# Reading the interface of a minibinder against a deazaflavin-dependent oxidoreductase

The target is a nitroreductase family deazaflavin-dependent oxidoreductase from Actinomycetota. The site spans a helical stretch near its N-terminus and the strands and loops nearby. The binder is a 72-residue minibinder with three helices and a long loop between the first two.

Target sequence: MDSMKLADRAWPVLSRLMRLHVLAYRATRGKIGHTAPGFPTMLLLHHVGAKSGVRRTTPLLYTRDGADLVIVASKGGYGRHPAWYHNLRAHPDTTVQVKAEILPVRARVADPTERRRLWPRVVRTYSQFEHYQQRTRREIPLVILEPRRSS

Starting binder: SKKMIKKIAKLVNLFIEFQKLFPIPGFGFLDDDDEDAEENKADLKEKVKNMSEEQKEKFDKALDKMEEVMNQ

A model of the two together, with the target as the first chain:
Amino acid sequence: MDSMKLADRAWPVLSRLMRLHVLAYRATRGKIGHTAPGFPTMLLLHHVGAKSGVRRTTPLLYTRDGADLVIVASKGGYGRHPAWYHNLRAHPDTTVQVKAEILPVRARVADPTERRRLWPRVVRTYSQFEHYQQRTRREIPLVILEPRRSS
Amino acid sequence: SKKMIKKIAKLVNLFIEFQKLFPIPGFGFLDDDDEDAEENKADLKEKVKNMSEEQKEKFDKALDKMEEVMNQ
């Protein structure tokens, strides 16, 4: 089977389904898209393009750490950080949607001590993160979303 | 409508099941509006290129199923 043709066909299908996931999650307050049987829970991250200023929404797996939410800048073990990582560093005050709740948060990168503590929990949520880390020389960042009081 | 809601739920569940079988780096990887979209598309091509023929067939069938439901 021609891998180039298969990948070219796959991208628009999967991209449209990712967008449908976001829309369904938002419209149903997470009843569709927060989780699925045997799959970890997901949130919607709102982020602002660091260069463009455009508002974007990305569904992400998360792990709880008390009141904090932890997300992983893995990009599947590729050697560069995902765009949302850079966007959150440029615009750290944002909101996330968890089920029906819109939660104001401030993003920050976990320091090495926090990362050491949290990484095993993140891998327990989704074991593929360990494989992604093993396949790249960059240390995959953890981003901590701290609840903040809305001003 | 109830029929549309059920179709959407089925599509999202198929998409999530797809990700269990073919782990794709984060959902943001697939964002066509992402500044990295062209690089991510190239990375997907490399991933598919490295699949066995059996894996490619399963991948193709999973895409067929999702497209079939999308077009109902």
């Amino acid at each position: 089977m021609d891998s180039m043709k298969l990948a070219d066909r796959a991208w628009p299908v999967l991209s449209r389904l990712m967008r449908l996931h976001v829309l369904a999650y938002r419209a149903t307050r997470g009843k569709i898209g927060h989780t699925a049987p045997g799959f970890p829970t997901m949130l919607l991250l709102h982020h602002v393009g660091a260069k463009s200023g455009v508002r974007r929404t990305t569904p992400l797996l998360y792990t709880r750490d008390g009141a904090d939410l932890v997300i992983v800048a893995s990009k599947g073990g590729y050697g560069r950080h995902p765009a949302w990582y850079h966007n959150l560093r440029a615009h750290p005050d944002t909101t996330v949607q968890v089920k029906a709740e819109i939660l104001p948060v401030r993003a920050r990168v976990a320091d090495p001590t926090e990362r050491r503590r949290l990484w095993p929990r993140v891998v327990r949520t989704y074991s593929q993160f360990e494989h992604y880390q093993q396949r790249t020389r960059r240390e995959i960042p953890l981003v901590i979303l701290e609840p903040r009081r809305s001003s | 409508s109830k029929k549309m809601i059920k179709k959407i739920a089925k599509l999202v569940n198929l998409f999530i099941e797809f990700q269990k079988l073919f782990p794709i780096p984060g959902f943001g990887f697939l964002d066509d509006d992402d500044e990295d979209a062209e690089e991510n598309k190239a990375d997907l091509k490399e991933k598919v290129k490295n699949m066995s023929e059996e894996q490619k067939e399963k991948f193709d069938k999973a895409l067929d199923k999702m497209e079939e439901v999308m077009n109902q």

All structures and binding effects here come from computation, and none has been measured. Each mutant is compared with the working design, meaning the best binder so far, and its mutations carry forward only if it is predicted to do better. Mutations are always in the binder.

## Helices 1 and 3 and the long loop

Which is predicted to bind more strongly, the starting design or its leucine 11 to isoleucine mutant? Neither; they look equivalent. Binder Leu11, in helix 1, rests against target Leu17 and Leu20, while isoleucine keeps only the Leu20 contact. A similarly sized hydrophobic side chain seems to serve just as well, and leucine stays.

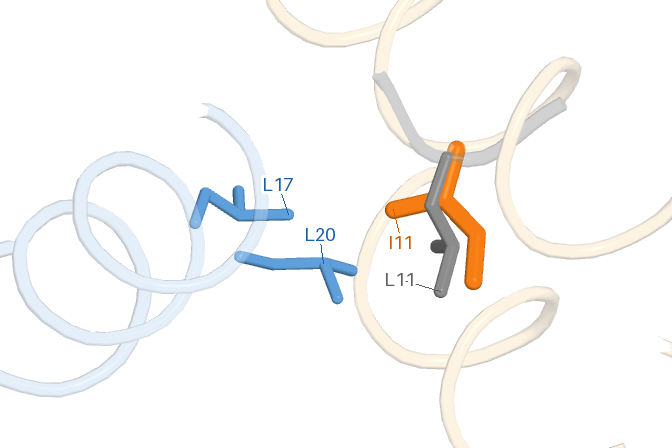
Leucine 11 to isoleucine, with the old side chain in gray, the new one in orange, and target Leu17 and Leu20 in blue. Throughout, dashed lines are the polar contacts of just the one model drawn; the text follows the consensus of the predictions, so the two can differ.

What should we expect from glutamate 53 to arginine? Binding is likely comparable. Binder Glu53, in helix 3, hydrogen-bonds to the backbone of target Met1, whereas arginine finds no lasting partner. Chain ends are often mobile, which may be why this bond counts for little.

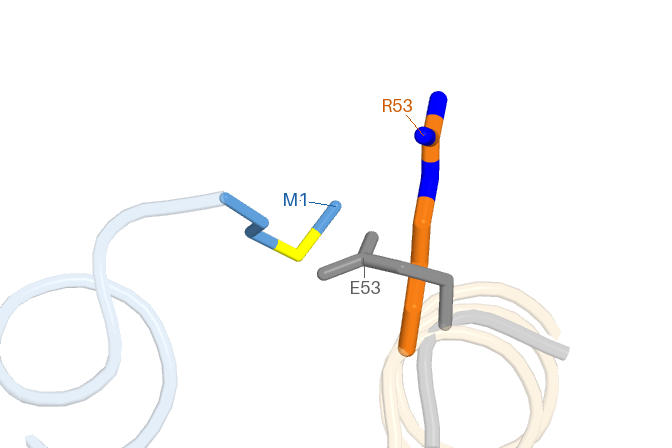
Glutamate 53 to arginine, beside target Met1.

Would swapping leucine 30 to phenylalanine and glutamate 53 to leucine be an upgrade? No, the prediction is more of a wash. In the binder's loop, Phe30 keeps leucine's contacts with target Trp11 and Leu14 and its backbone hydrogen bond to Ser15, but loses Met18. Such a bond needs no particular side chain, which may help explain the tolerance. The bond from position 53 to target Met1 again disappears.

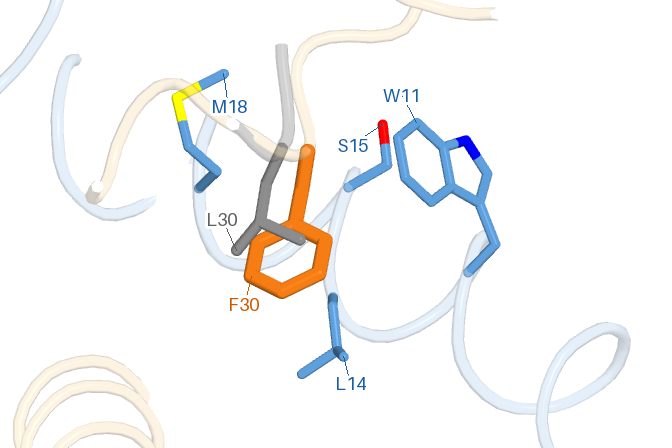
Leucine 30 to phenylalanine, among target Trp11, Leu14, Ser15 and Met18.

True or false: alanine 9 to methionine with aspartate 34 to glycine strengthens binding? False; predicted binding is essentially unchanged. Binder Met9 meets target Ile32 just as alanine does, so its extra length finds no new partner. Binder Asp34 only grazes target Arg56 and Ala83, leaving glycine little to lose.

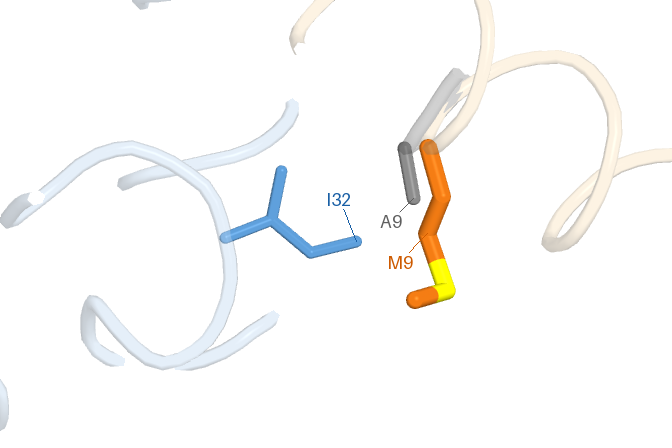
Alanine 9 to methionine, next to target Ile32.

## Around the target's arginines and Lys75

If we need a binder at least as good as the working design, does glutamate 39 to arginine clear that bar? Yes, it is predicted to match it. Binder Glu39, in helix 2, forms a salt bridge with target Arg80. Arginine still lies against that residue, now with like charges close together. Water may screen these charges enough to mute both attraction and repulsion.

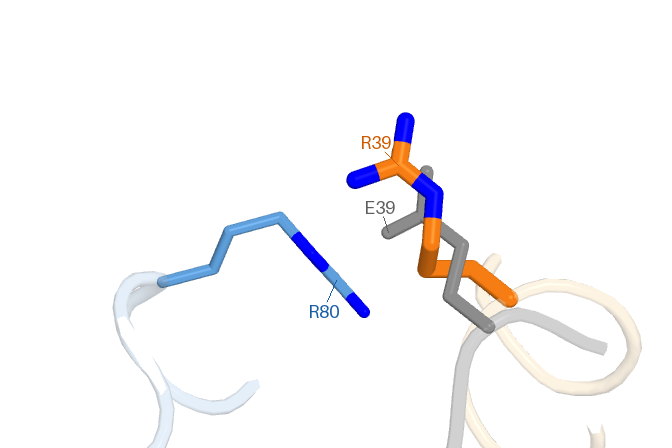
Glutamate 39 to arginine, beside target Arg80.

Is binding tighter, looser or the same with aspartate 33 to lysine and lysine 49 to glutamate? The same, by prediction. Binder Lys33 gives up aspartate's salt bridge with target Arg19 but retains the backbone hydrogen bond to target Arg56. Binder Glu49 settles against target Ser3, which lysine only brushes. Either the bridge matters little or the changes offset each other.

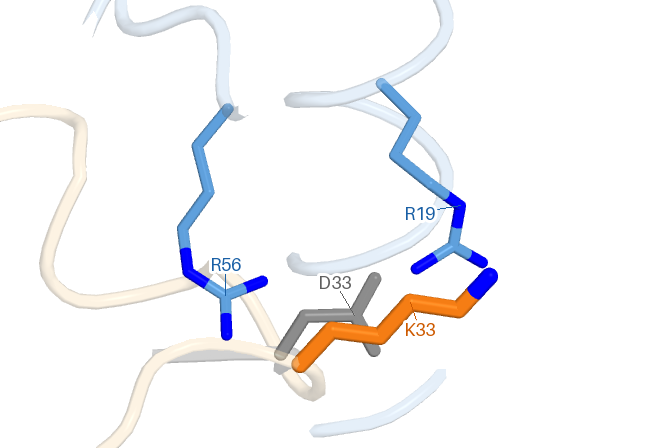
Aspartate 33 to lysine, with target Arg19 and Arg56.

Which should bind more strongly, the working design or a mutant with proline 25 to lysine and methionine 66 to valine? They come out level in the prediction. Binder Pro25 lies against target Lys75, Gly76 and Tyr78; lysine retains only Lys75, a like charge. Binder Val66 keeps methionine's contact with target Leu17 and adds Val13. That hydrophobic gain might compensate, but the pair cannot separate the effects.

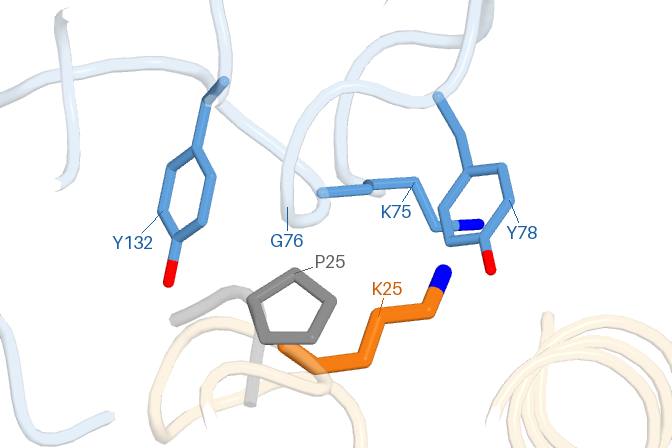
Proline 25 to lysine, near target Lys75, Gly76, Tyr78 and Tyr132.

## Along helix 1 and its neighbors

What is the expected outcome of isoleucine 8 to glutamate with isoleucine 24 to valine? Binding is likely comparable. Binder Glu8 loses isoleucine's packing against target Leu20 and merely skims Ala24 and Ile32. Binder Ile24 has only faint contacts, and valine has no steady ones. The contacts do not clearly explain why losing hydrophobic packing costs so little.

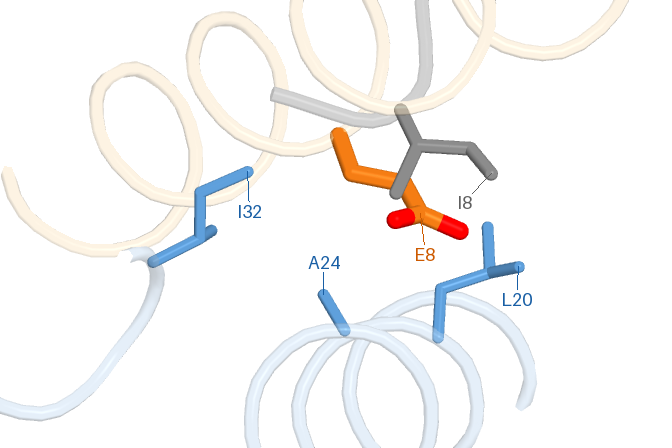
Isoleucine 8 to glutamate, with target Leu20, Ala24 and Ile32.

Suppose we change lysine 20 to methionine: is that an upgrade? Yes, a predicted upgrade. Binder Lys20, late in helix 1, hydrogen-bonds to the backbone of target Pro37 and touches Phe39. Methionine gives up that bond but nestles among target Phe39, Pro40, Leu61 and Tyr126, and its backbone hydrogen-bonds to Tyr126. This largely nonpolar cluster probably suits a flexible, uncharged side chain better than one whose charged tip is costly to bury. Met20 joins the working design.

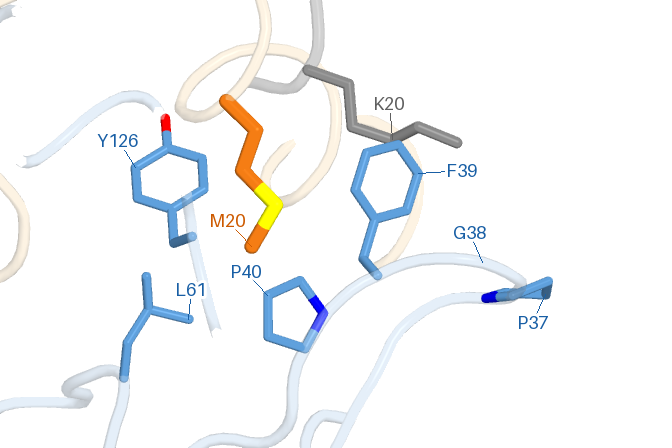
Lysine 20 to methionine, among target Pro37, Phe39, Pro40, Leu61 and Tyr126.

True or false: isoleucine 24 to alanine improves on this new working design? False; computed binding hardly moves. Binder Ile24 grazes target Leu14 and Gly76, and alanine grazes only Gly76. The larger side chain apparently contributes little, but trimming it brings no gain, so it stays.

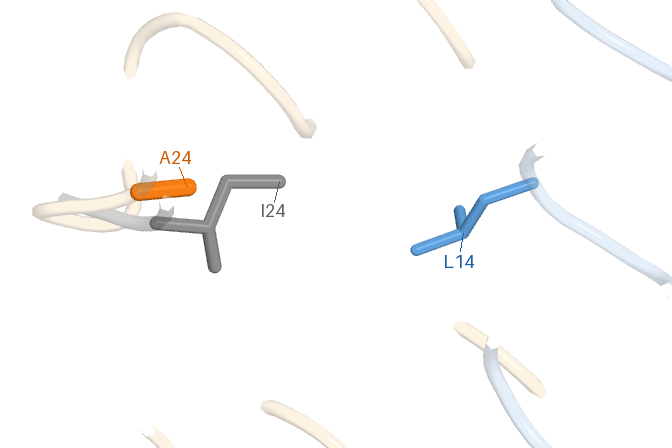
Isoleucine 24 to alanine, near target Leu14.

Does a mutant with alanine 9 to leucine and methionine 70 to histidine at least equal the working design? Yes, it matches it in predicted binding. Binder Leu9 touches target Ile32, as alanine and methionine do. Binder His70 loses methionine's contact with target Leu17, suggesting that this end of helix 3 bears little load. Neither mutation is kept.

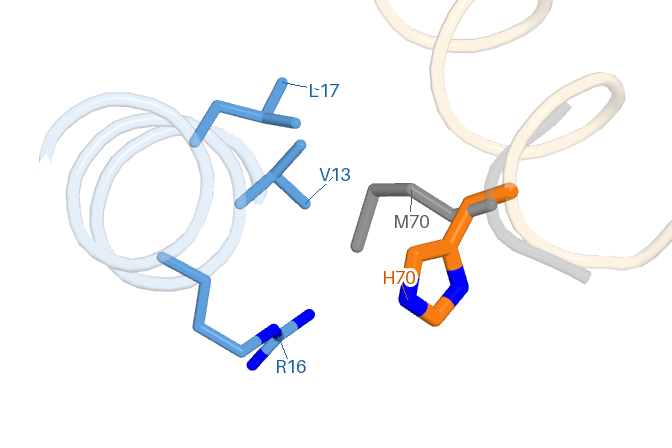
Methionine 70 to histidine, with target Val13, Arg16 and Leu17.

What is the verdict on proline 23 to threonine with isoleucine 24 to alanine: tighter, looser or the same? Tighter, by prediction. Binder Thr23, like proline, makes only glancing contacts, but Ala24 now sits against target Tyr132. The loop also rearranges: binder Pro25 gains target Leu61 and Tyr126, and binder Phe27 trades target Leu61 for Lys75.

Since Ala24 alone makes no difference, the mutation at 23 appears necessary, whether by itself or together with alanine. Removing proline's rigid ring at the end of helix 1 may let the loop settle differently. Both mutations join the working design.

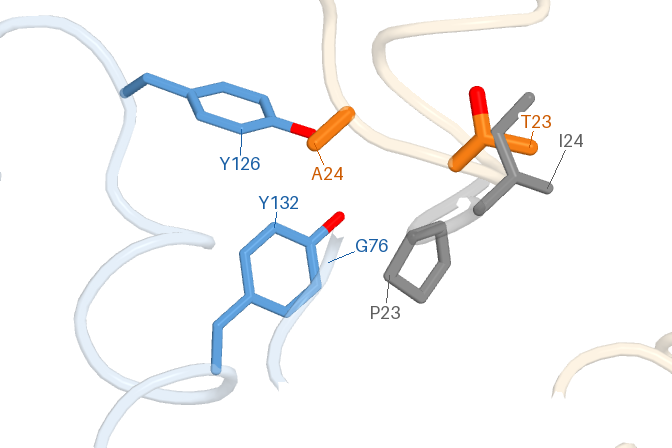
Proline 23 to threonine and isoleucine 24 to alanine, with the old binder laid onto the new pose, near target Gly76, Tyr126 and Tyr132.

How does methionine 20 to phenylalanine rank against the updated working design? The two look equivalent in modelled binding. Binder Phe20 preserves all of methionine's contacts and adds target Met42. The cluster seems to accept either large hydrophobic side chain without rewarding the ring, so Met20 remains.

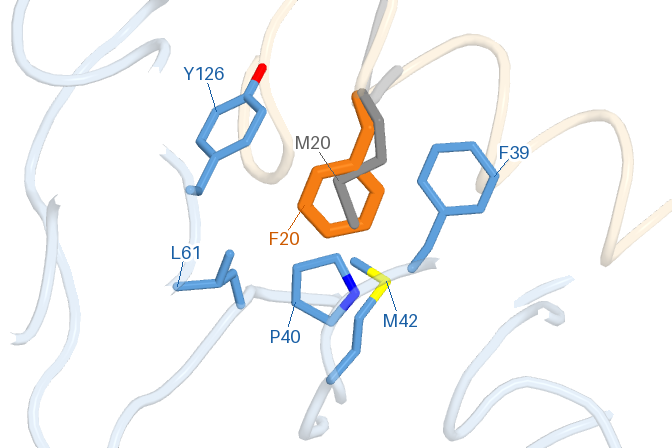
Methionine 20 to phenylalanine, among target Phe39, Pro40, Met42, Leu61 and Tyr126.

What should follow from valine 12 to tyrosine with valine 48 to serine? Binding is predicted to be greatly impaired. Binder Val12 fits against target Leu20, His21 and Ile32. Tyrosine keeps His21 but otherwise meets target Gly33 and Ala36; the binder shifts, and its Ile8 and Leu11 lose target Leu20. In helix 2, binder Val48 covers target Ser3, Leu6 and Ala7, whereas serine holds only Ser3, adding a hydrogen bond to its backbone.

Crowding at 12 and lost hydrophobic packing at 48 are both plausible causes, and neither is tested alone. Both valines stay.

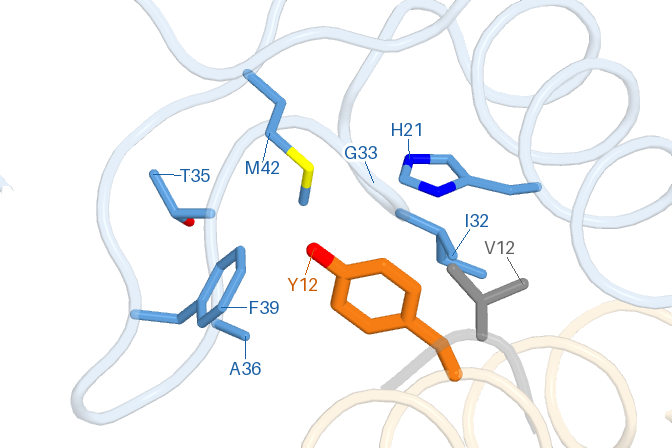
Valine 12 to tyrosine, with target residues including His21, Ile32, Gly33 and Ala36.

## The long loop and its flanking helices

Would aspartate 36 to isoleucine be an upgrade? No, it is predicted to be a wash. Either side chain, at the start of helix 2, leans on target Ala83. In the mutant, binder Asp31 and Asp34 lose their salt bridges to target Arg19 and Arg56, while binder Leu30 gains target Met18 and Arg19. These exchanges may balance, and aspartate stays.

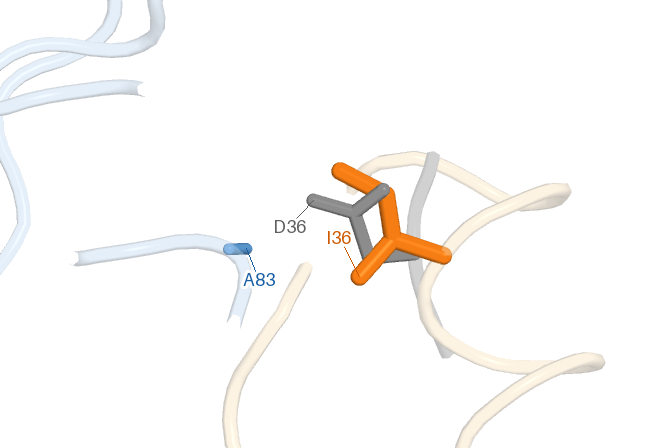
Aspartate 36 to isoleucine, beside target Ala83.

True or false: glycine 26 to leucine with glutamate 35 to leucine strengthens binding? False; predicted binding gets weaker. Binder Gly26 lightly touches target Thr58, Pro59, Leu60, Pro82 and Trp84, while leucine finds no steady contact. Binder Leu35 only brushes target Ser52, where glutamate packs, and binder Phe29 loses target Trp11 and Leu14. Glycine may allow a close approach or a backbone turn that leucine cannot, though either mutation could be responsible. Neither is kept.

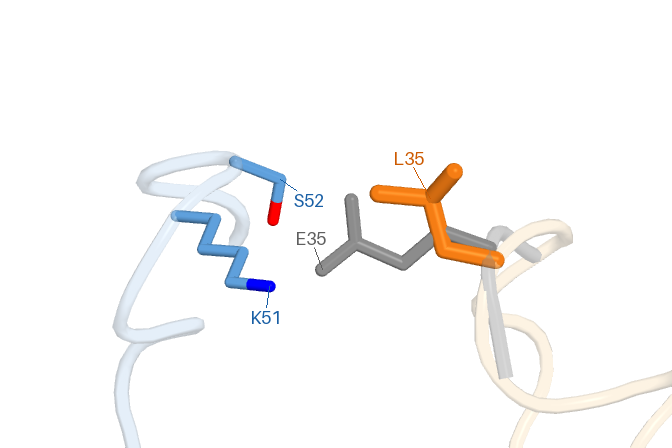
Glutamate 35 to leucine, near target Lys51 and Ser52.

Is a glutamate 35 to lysine mutant at least as good as the working design? Yes, it is expected to match it, so glutamate stays. Binder Lys35 loses the contact with target Ser52 and makes no steady replacement. That contact thus seems dispensable, which points toward position 26 in the previous mutant, although lysine is an imperfect stand-in for leucine.

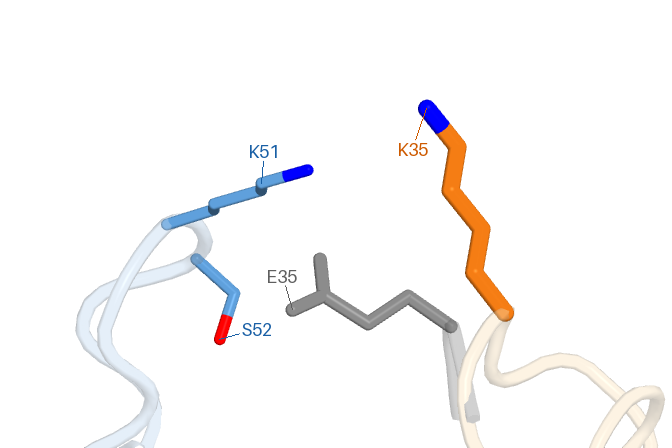
Glutamate 35 to lysine, near target Lys51 and Ser52.

Do phenylalanine 15 to histidine and phenylalanine 27 to tyrosine together make binding tighter, looser or the same? Looser, by prediction. Binder Phe15 lies across target Leu14, Leu17, Met18 and His21. Histidine loses His21 and sets a more polar ring against the nonpolar remainder. Binder Tyr27 touches target Lys75 as phenylalanine does, but nearby binder Phe29 cedes its contacts with target Trp11, Leu14 and Ser15 to binder Leu30. Poorer packing at 15, a disturbed loop or both could explain the loss, and neither mutation is kept.

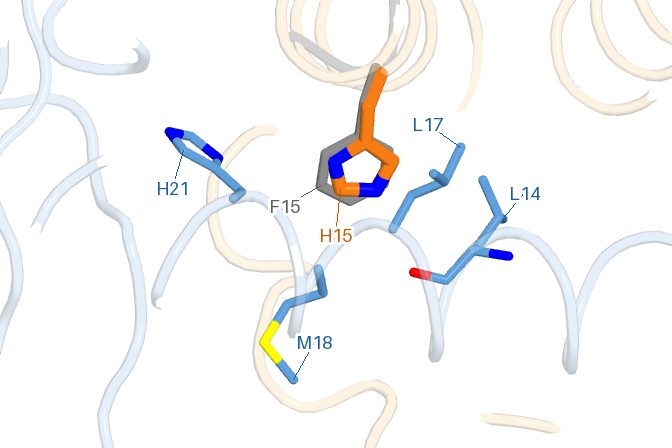
Phenylalanine 15 to histidine, against target Leu14, Leu17, Met18 and His21.

## The whole interface

The best design overall carries lysine 20 to methionine, proline 23 to threonine and isoleucine 24 to alanine. It is predicted to bind far better than the starting design, and its interface is modelled with confidence.

Final binder: SKKMIKKIAKLVNLFIEFQMLFTAPGFGFLDDDDEDAEENKADLKEKVKNMSEEQKEKFDKALDKMEEVMNQ

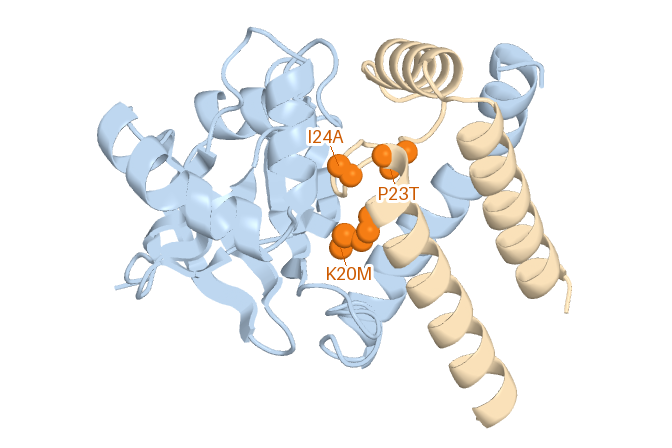
The final complex, with the target in pale blue, the binder in pale orange, and side chains that differ from the start as orange spheres.

The predictions favor a binder that covers the target's N-terminal helical stretch with nonpolar side chains, here including Val12, Phe15, Phe29, Leu44, Val48, Phe59 and Leu63, though several of these are never mutated. At binder position 20 they favor a large hydrophobic residue, methionine or phenylalanine, against target Phe39, Pro40, Leu61 and Tyr126. Just beyond it, they favor threonine at 23 with a small alanine at 24, a pairing in which the loop reaches target Tyr126 and Tyr132.

The charge reversals tried at binder positions 33, 35, 39, 49 and 53 bring no predicted gain, nor does extra bulk at 9. The changes to avoid are known only as pairs: tyrosine at 12 with serine at 48, leucines at 26 and 35, and histidine at 15 with tyrosine at 27. On a cautious reading, the predictions favor keeping compact hydrophobic residues at 12 and 48, phenylalanines at 15 and 27, and glycine at 26.